User: The target is a type 1 glutamine amidotransferase-like domain-containing protein from Actinomycetes: MLYVAGGNTVVLLASLRRRGADVVLIEKVRAGLPYIGSSAGSIVTGPSLEPVSIMDDPSEAPELTDRNGLGLVDTVVIPHADGALPPYPPELITQIKQTYDSEYPLTFLDDDQALLVENGPPRLIASP

The starting nanobody, numbered sequentially, is: EVQLVESGGGLVQAGGSLRLSCVASGITIGHPPLAWYRQPPGNERDWVATIGSTRTLYADSVKGRFTVSRDNAKNTLYLQMNSLEPEDTATYYCWDHRNEIWGQGTLVTVSS

Predicted structure:
Amino acid sequence: MLYVAGGNTVVLLASLRRRGADVVLIEKVRAGLPYIGSSAGSIVTGPSLEPVSIMDDPSEAPELTDRNGLGLVDTVVIPHADGALPPYPPELITQIKQTYDSEYPLTFLDDDQALLVENGPPRLIASP
Amino acid sequence: EVQLVESGGGLVQAGGSLRLSCVASGITIGHPPLAWYRQPPGNERDWVATIGSTRTLYADSVKGRFTVSRDNAKNTLYLQMNSLEPEDTATYYCWDHRNEIWGQGTLVTVSS
């Protein structure tokens, strides 16, 4: 089982790609390695980082030339969905939904949740 | 040291306009997601608008009336507020997602 935590999502993705760790990670998870991601770690598994660019500073990883994620799941995770943290009130999350819902399937992740990926549709679980 | 300083608040009649400024020092504001929040008297701090790298988002209550913009030459974030309503009365804060810092706020009072 692999647990991947938070931080700046574009920095995490750039780090994975720089070392080729993304290829190994994708292979292992598709072969049955359970993967748990919280925050940035959940977002990188999807098709695109574009919807979370409202929350993360893309200039921290200027070497990324696109916003494609790892493609392990077919949904884009939007974090902070319960509106519990002051910078992420429910109305901001609602506006992200309204802006991107027609472009991507969205999965909303509360701050106490994580995404479990293990050879099938992803599941929301309590954060470890 | 990173600082955000808001200015431009004041008393304005309903239907009026006001432009708020947030001057940054210790950072360059050209790329990070920057935002405006407001705290009405006796209430929680609410989100107003965020300017990100590709999109600018607004709360429904201000859409069409408020416009956020940046001026990189002056290292300043702006909030243009038009068609002000008494419900817009609040202390307005700017927020920097990268450094997770707030400004000190500027008070806007909209009289009916």

Where does it sit?

Model: Its CDRs and part of its framework cover target helices and loops around Ile54 to Glu60 and Pro87 to Tyr100, mixing hydrophobic and acidic surface. All structures and binding outcomes here come from computation, not experiment. Each trial changes the nanobody and is compared with the incumbent, the best design so far.

User: What does Pro32Arg + Gly52Asp do?

Model: CDR1's Pro32 rests against target Asp57, and CDR2's Gly52 grazes target Ile54. The variant is predicted to bind far worse, with no reliable placement. Replacing proline and glycine may disturb both loops, and Asp52 would put charge beside a hydrophobic side chain.

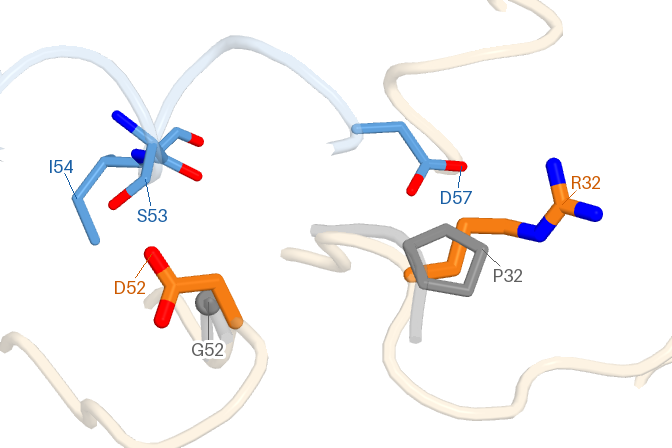
Pro32Arg + Gly52Asp overlaid on the earlier pose near target Ser53, Ile54 and Asp57, with old side chains gray, new ones orange and target residues blue. Throughout, dashed lines are the polar contacts of just the one model drawn; the text follows the consensus of the predictions, so the two can differ.

User: And Thr54Asp + His97Phe?

Model: Thr54 in CDR2 hydrogen-bonds to target Glu50, while His97 in CDR3 touches target Tyr88. Predicted affinity rises, making this the incumbent. Despite lying near the target's acidic Glu50, Asp54 forms a salt bridge with its Arg67 and a hydrogen bond with its Ser53. Phe97 contacts target Met55 and Tyr88, and binder Arg55 gains a salt bridge to Glu50. Better charge pairing, added packing or both could be responsible.

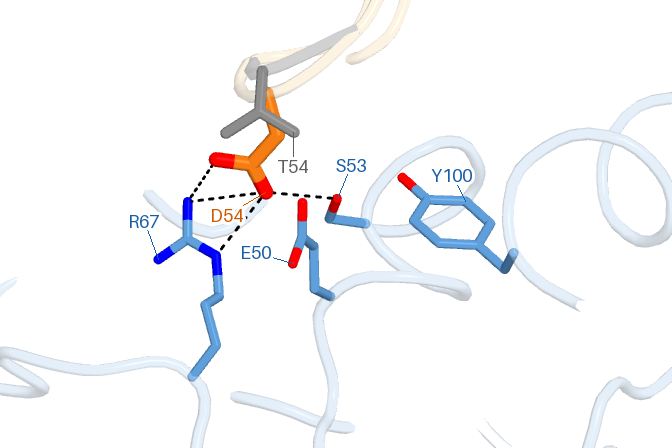
Thr54Asp with target Glu50, Ser53, Arg67 and Tyr100.

User: How about Thr50Ser + Leu57Phe?

Model: Both CDR2 residues touch target Ile54, and Leu57 also meets target Gln95, Ile96 and Thr99. Predicted affinity falls sharply, and the pose is uncertain. Serine loses a methyl group while phenylalanine adds a rigid ring, so either might spoil the fit.

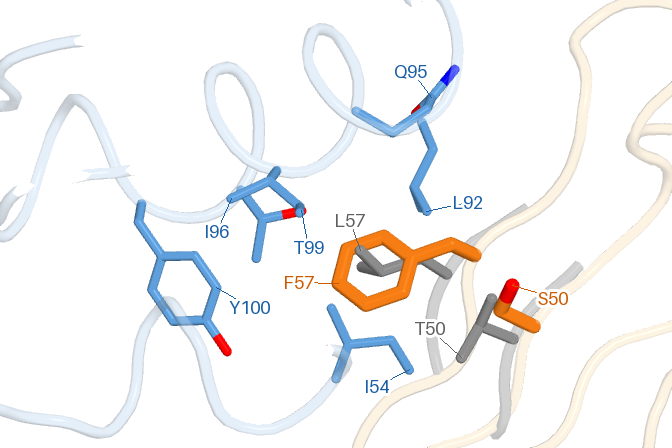
Thr50Ser + Leu57Phe near target Ile54, Leu92, Gln95 and Ile96.

User: What happens with His31Tyr + Asp54Asn?

Model: His31 in CDR1 lies against target Ser59, and Asp54 pairs with target Arg67. This version is predicted to bind worse. Tyr31 only brushes target Asp57 and Ser59, while neutral Asn54 hydrogen-bonds to target Glu50 but loses the salt bridge. That loss may contribute, though CDR1 contacts also thin out.

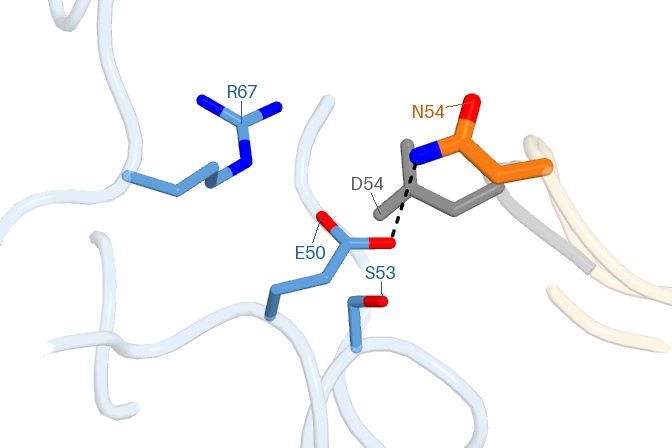
Asp54Asn with target Glu50, Ser53 and Arg67.

User: And His31Tyr + Leu57Val?

Model: His31 touches target Ser59, and Leu57 spans target Ile54, Gln95, Ile96 and Thr99. Predicted affinity decreases greatly, leaving no dependable pose. Since the previous variant keeps a pose with Tyr31, suspicion falls on valine, which may be too short to span that patch.

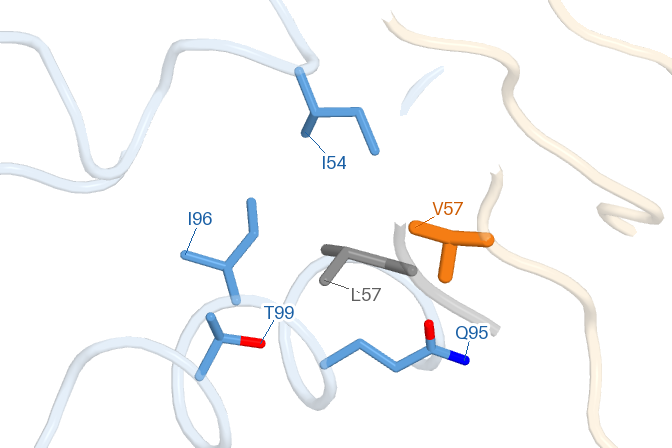
Leu57Val near target Ile54, Gln95, Ile96 and Thr99.

User: What about His31Leu + Gly52Leu?

Model: His31 meets target Ser59, and Gly52 sits just within reach of target Ile54. The pair is predicted to bind much worse and cannot be placed with confidence. Leucine removes hydrogen bonding at 31 and may need more room than 52 offers.

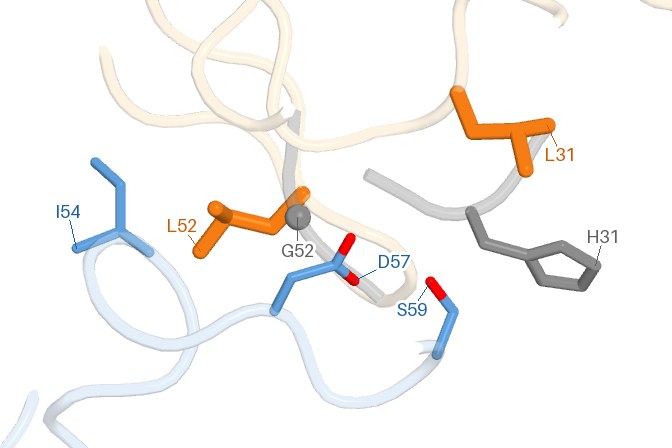
His31Leu + Gly52Leu near target Ile54, Asp57 and Ser59.

User: How does Pro33Asp + Arg55Lys fare?

Model: CDR1's Pro33 lies along target Ile54 through Asp57. CDR2's Arg55 forms salt bridges with target Glu50 and Glu103 and leans on target Thr99 and Tyr100. Predicted affinity falls steeply, without a trustworthy pose. Lysine keeps the positive charge, whereas Asp33 would face the target's Asp56 and Asp57, so repulsion is plausible.

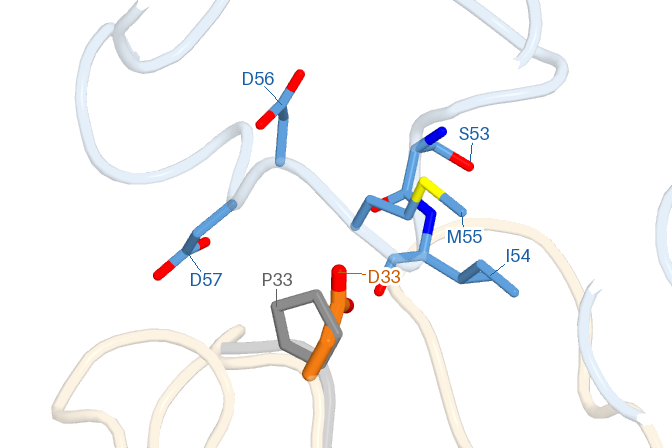
Pro33Asp near target Ile54, Met55, Asp56 and Asp57.

User: And Pro33Tyr + Thr50Tyr + Gly52Val?

Model: All three original residues touch target Ile54, Gly52 only faintly. The result is predicted to bind far worse, and its position is unresolved. Three larger side chains around one target residue probably crowd it, though none can be blamed individually.

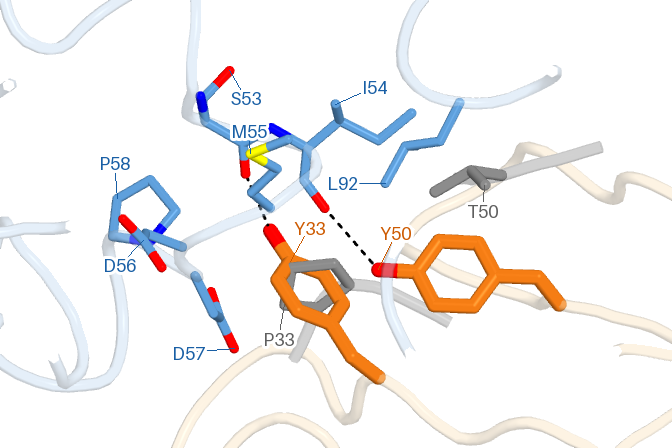
Pro33Tyr + Thr50Tyr near target Ile54, Met55, Asp57 and Leu92.

User: What does Arg55Tyr + Phe97Val do?

Model: Arg55 pairs with target Glu50 and Glu103, while Phe97 contacts target Met55 and Tyr88. Predicted affinity decreases markedly, and no reliable complex emerges. Tyrosine cannot form those salt bridges, and valine would reshape the CDR3 contact; either might matter.

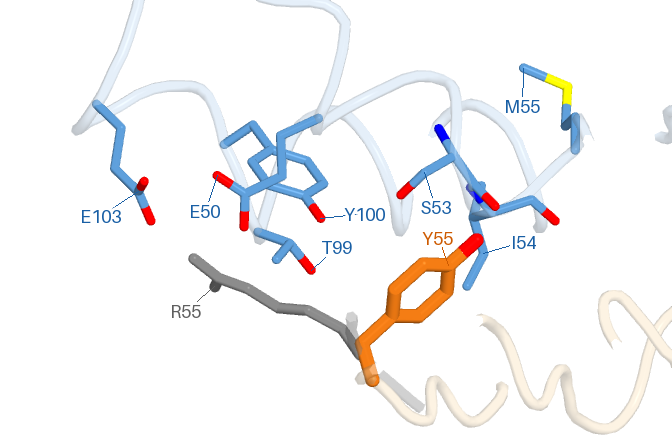
Arg55Tyr overlaid on the earlier pose near target Glu50, Thr99, Tyr100 and Glu103.

User: How about Asp54Lys + Ala59Ile?

Model: Asp54 engages target Ser53 and Arg67, and Ala59 in CDR2 touches target Glu91. The variant is predicted to bind worse, with an uncertain pose. Lys54 might be repelled by Arg67, and isoleucine might crowd Glu91.

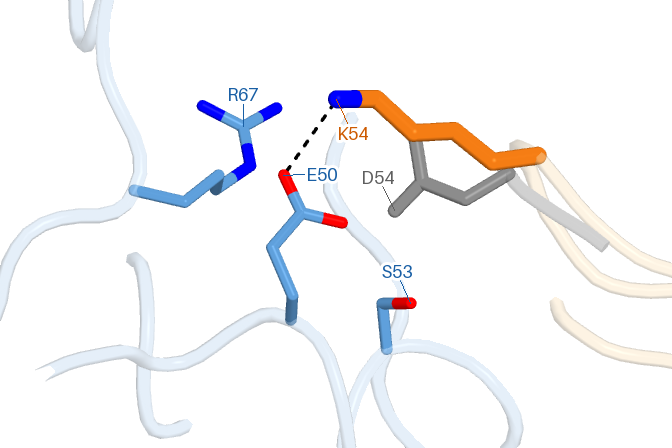
Asp54Lys near target Glu50, Ser53 and Arg67.

User: And Arg55Lys + Phe97His?

Model: Arg55 bridges to the target's Glu50 and Glu103, and Phe97 rests on its Met55 and Tyr88. Predicted affinity stays about level, so the incumbent remains. Lys55 still touches target Thr99 and Tyr100 but loses both salt bridges. His97 contacts target Pro87 and hydrogen-bonds to Tyr88. Unless the changes offset each other, neither those bridges nor phenylalanine seems essential, which points to Asp33 as the problem in Pro33Asp + Arg55Lys.

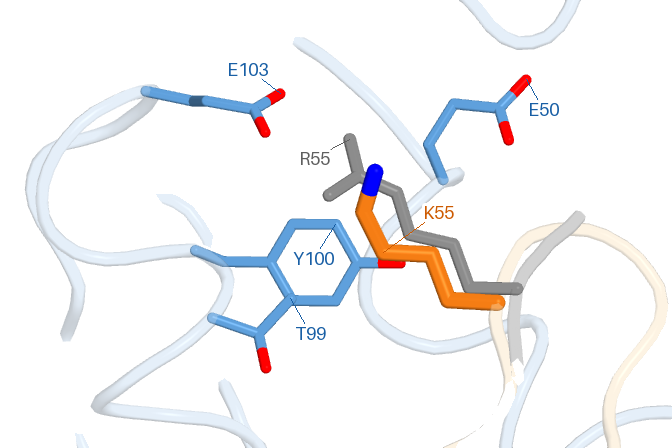
Arg55Lys with target Glu50, Thr99, Tyr100 and Glu103.

User: What happens with Pro33Val + Asp54Gly + Leu57Tyr?

Model: Pro33 lines target Ile54 through Asp57, Asp54 pairs with target Arg67, and Leu57 covers the patch around target Ile96. Predicted affinity falls, and the placement is unreliable. Losing proline's rigidity or the salt bridge could explain it, and tyrosine's own effect cannot be separated.

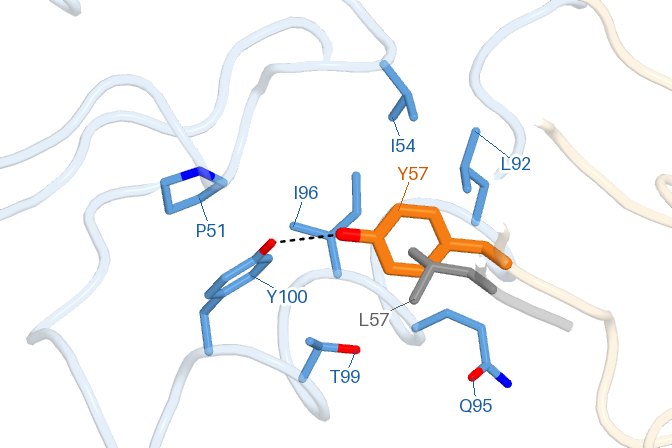
Leu57Tyr near target Ile54, Leu92, Gln95 and Ile96.

User: And Leu57Lys + Phe97Asn?

Model: Leu57 sits against target Ile54, Gln95, Ile96 and Thr99, and Phe97 against target Met55 and Tyr88. This pair is predicted to bind far worse, with no convincing pose. Burying lysine's charge between isoleucines would likely be costly, although Asn97 is not tested alone.

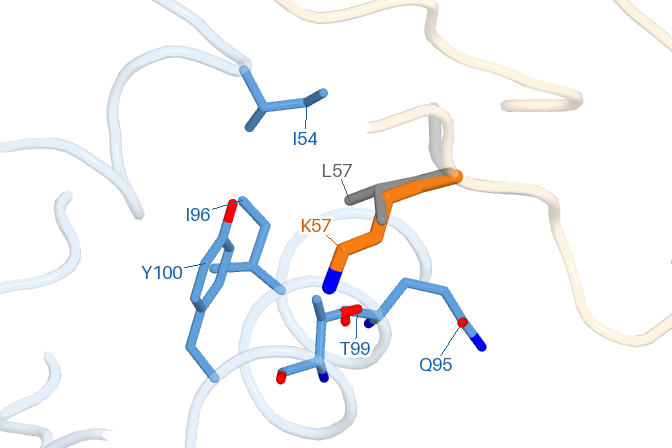
Leu57Lys overlaid on the earlier pose near target Ile54, Gln95, Ile96 and Thr99.

User: What about Thr28Asp + Leu57Tyr + Phe97Asn?

Model: CDR1's Thr28 has no steady target contact, Leu57 covers the patch around target Ile96, and Phe97 meets target Met55 and Tyr88. Predicted affinity increases greatly, and this becomes the incumbent. Tyr57 contacts target Ile54, Leu92, Gln95 and Ile96, Asn97 touches target Pro87, and Asp28 still has no stable partner. The binder's Pro33 moves from target Ile54 and Met55 onto Pro87 and Tyr88, and its His31 hydrogen-bonds to target Asp57.

The interface appears to resettle, perhaps letting the tyrosine ring fit. Tyr57 and Asn97 each also occur in a variant predicted to bind worse, so the credit belongs to the combination.

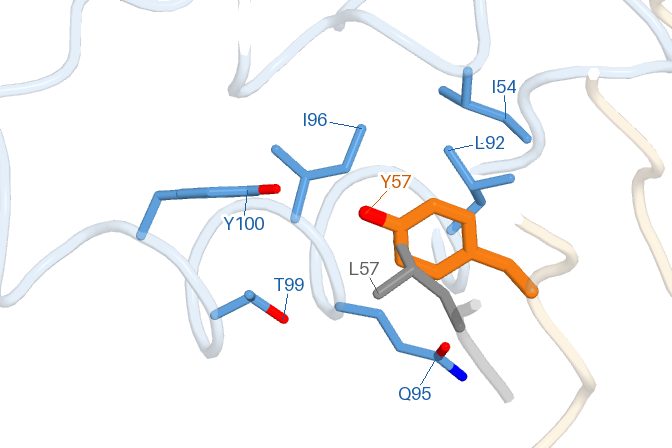
Leu57Tyr with target Ile54, Leu92, Gln95 and Ile96.

User: How does Gly30Ser + Asn99His fare?

Model: Neither Gly30 in CDR1 nor Asn99 in CDR3 consistently touches the target. The variant is predicted to bind better and takes over as incumbent. The new residues make no steady contact either, but binder His31 gains a hydrogen bond to target Glu60, and binder Arg55 pairs with target Glu50. Direct contacts do not explain the gain; an effect on loop shape is possible.

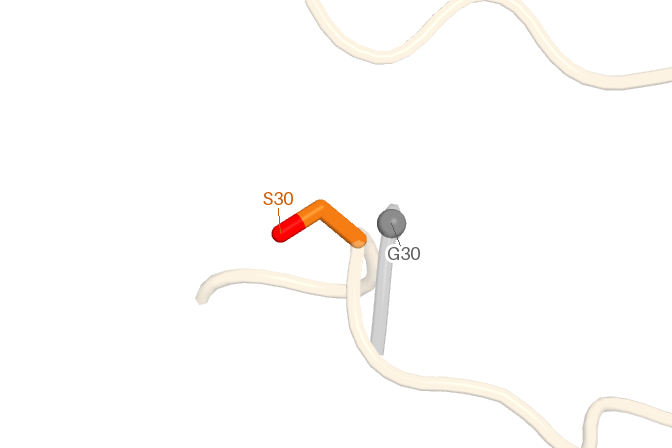
Gly30Ser, with no target residue close enough to be drawn.

User: And Ile51Pro + Arg98Leu?

Model: CDR2's Ile51 skims target Ile54, and CDR3's Arg98 forms a salt bridge with target Glu60. Predicted affinity falls a long way, and the pose becomes uncertain. Proline may distort the strand entering the loop, while leucine cannot pair with glutamate.

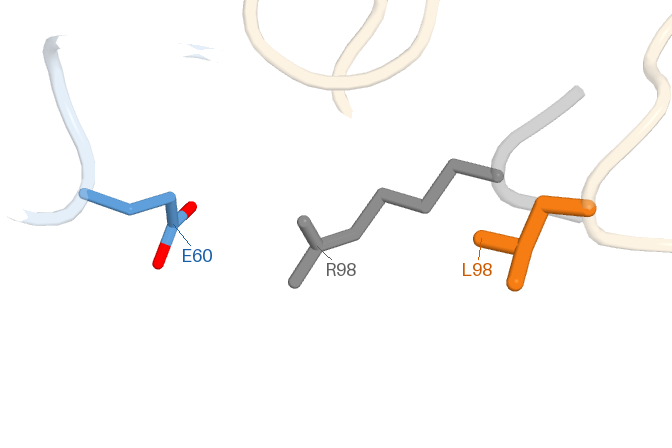
Arg98Leu overlaid on the earlier pose near target Glu60.

User: Which design is best overall?

Model: It carries Thr28Asp + Gly30Ser + Thr54Asp + Leu57Tyr + His97Asn + Asn99His. It has a confidently modelled interface and is predicted to bind far better than the start.

Its sequence is: EVQLVESGGGLVQAGGSLRLSCVASGIDISHPPLAWYRQPPGNERDWVATIGSDRTYYADSVKGRFTVSRDNAKNTLYLQMNSLEPEDTATYYCWDNRHEIWGQGTLVTVSS

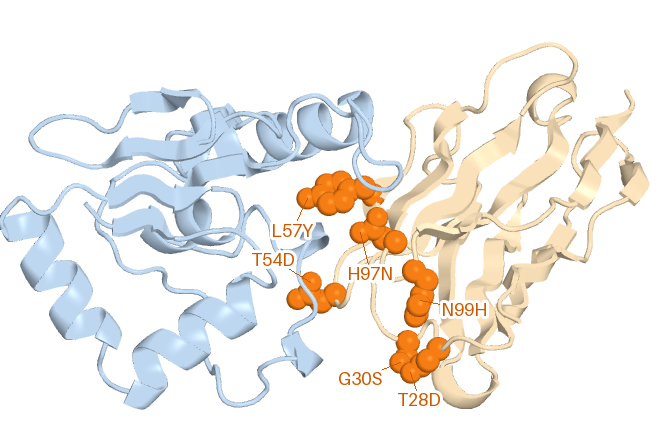
The final complex, with the target pale blue, the binder pale orange and side chains that differ from the start as orange spheres.

User: So what does this target want from a binder?

Model: The predictions favor a largely hydrophobic center with polar partners around it. Binder Tyr57, accompanied by Asp28 and Asn97, lays a ring against target Ile54, Leu92, Gln95 and Ile96. Compact binder Pro33, Thr50 and Asn97 meet target Pro87, while aromatic Tyr37, Trp47, Trp95 and Trp102 line the target's Pro86 to Leu92 stretch, though those four are never varied.

At the edges, the favored design has an acid at 54 for target Arg67, hydrogen-bonding His31 for target Asp57 and Glu60, and Arg98 for Glu60. Binder Arg55 pairs with target Glu50, although lysine appears tolerable there.

The predictions argue against replacing binder Pro33 or Gly52, crowding target Ile54 with several large groups, putting a short or charged side chain at binder position 57, and removing the acid at 54. These cautions all come from combined changes, so each remains an inference.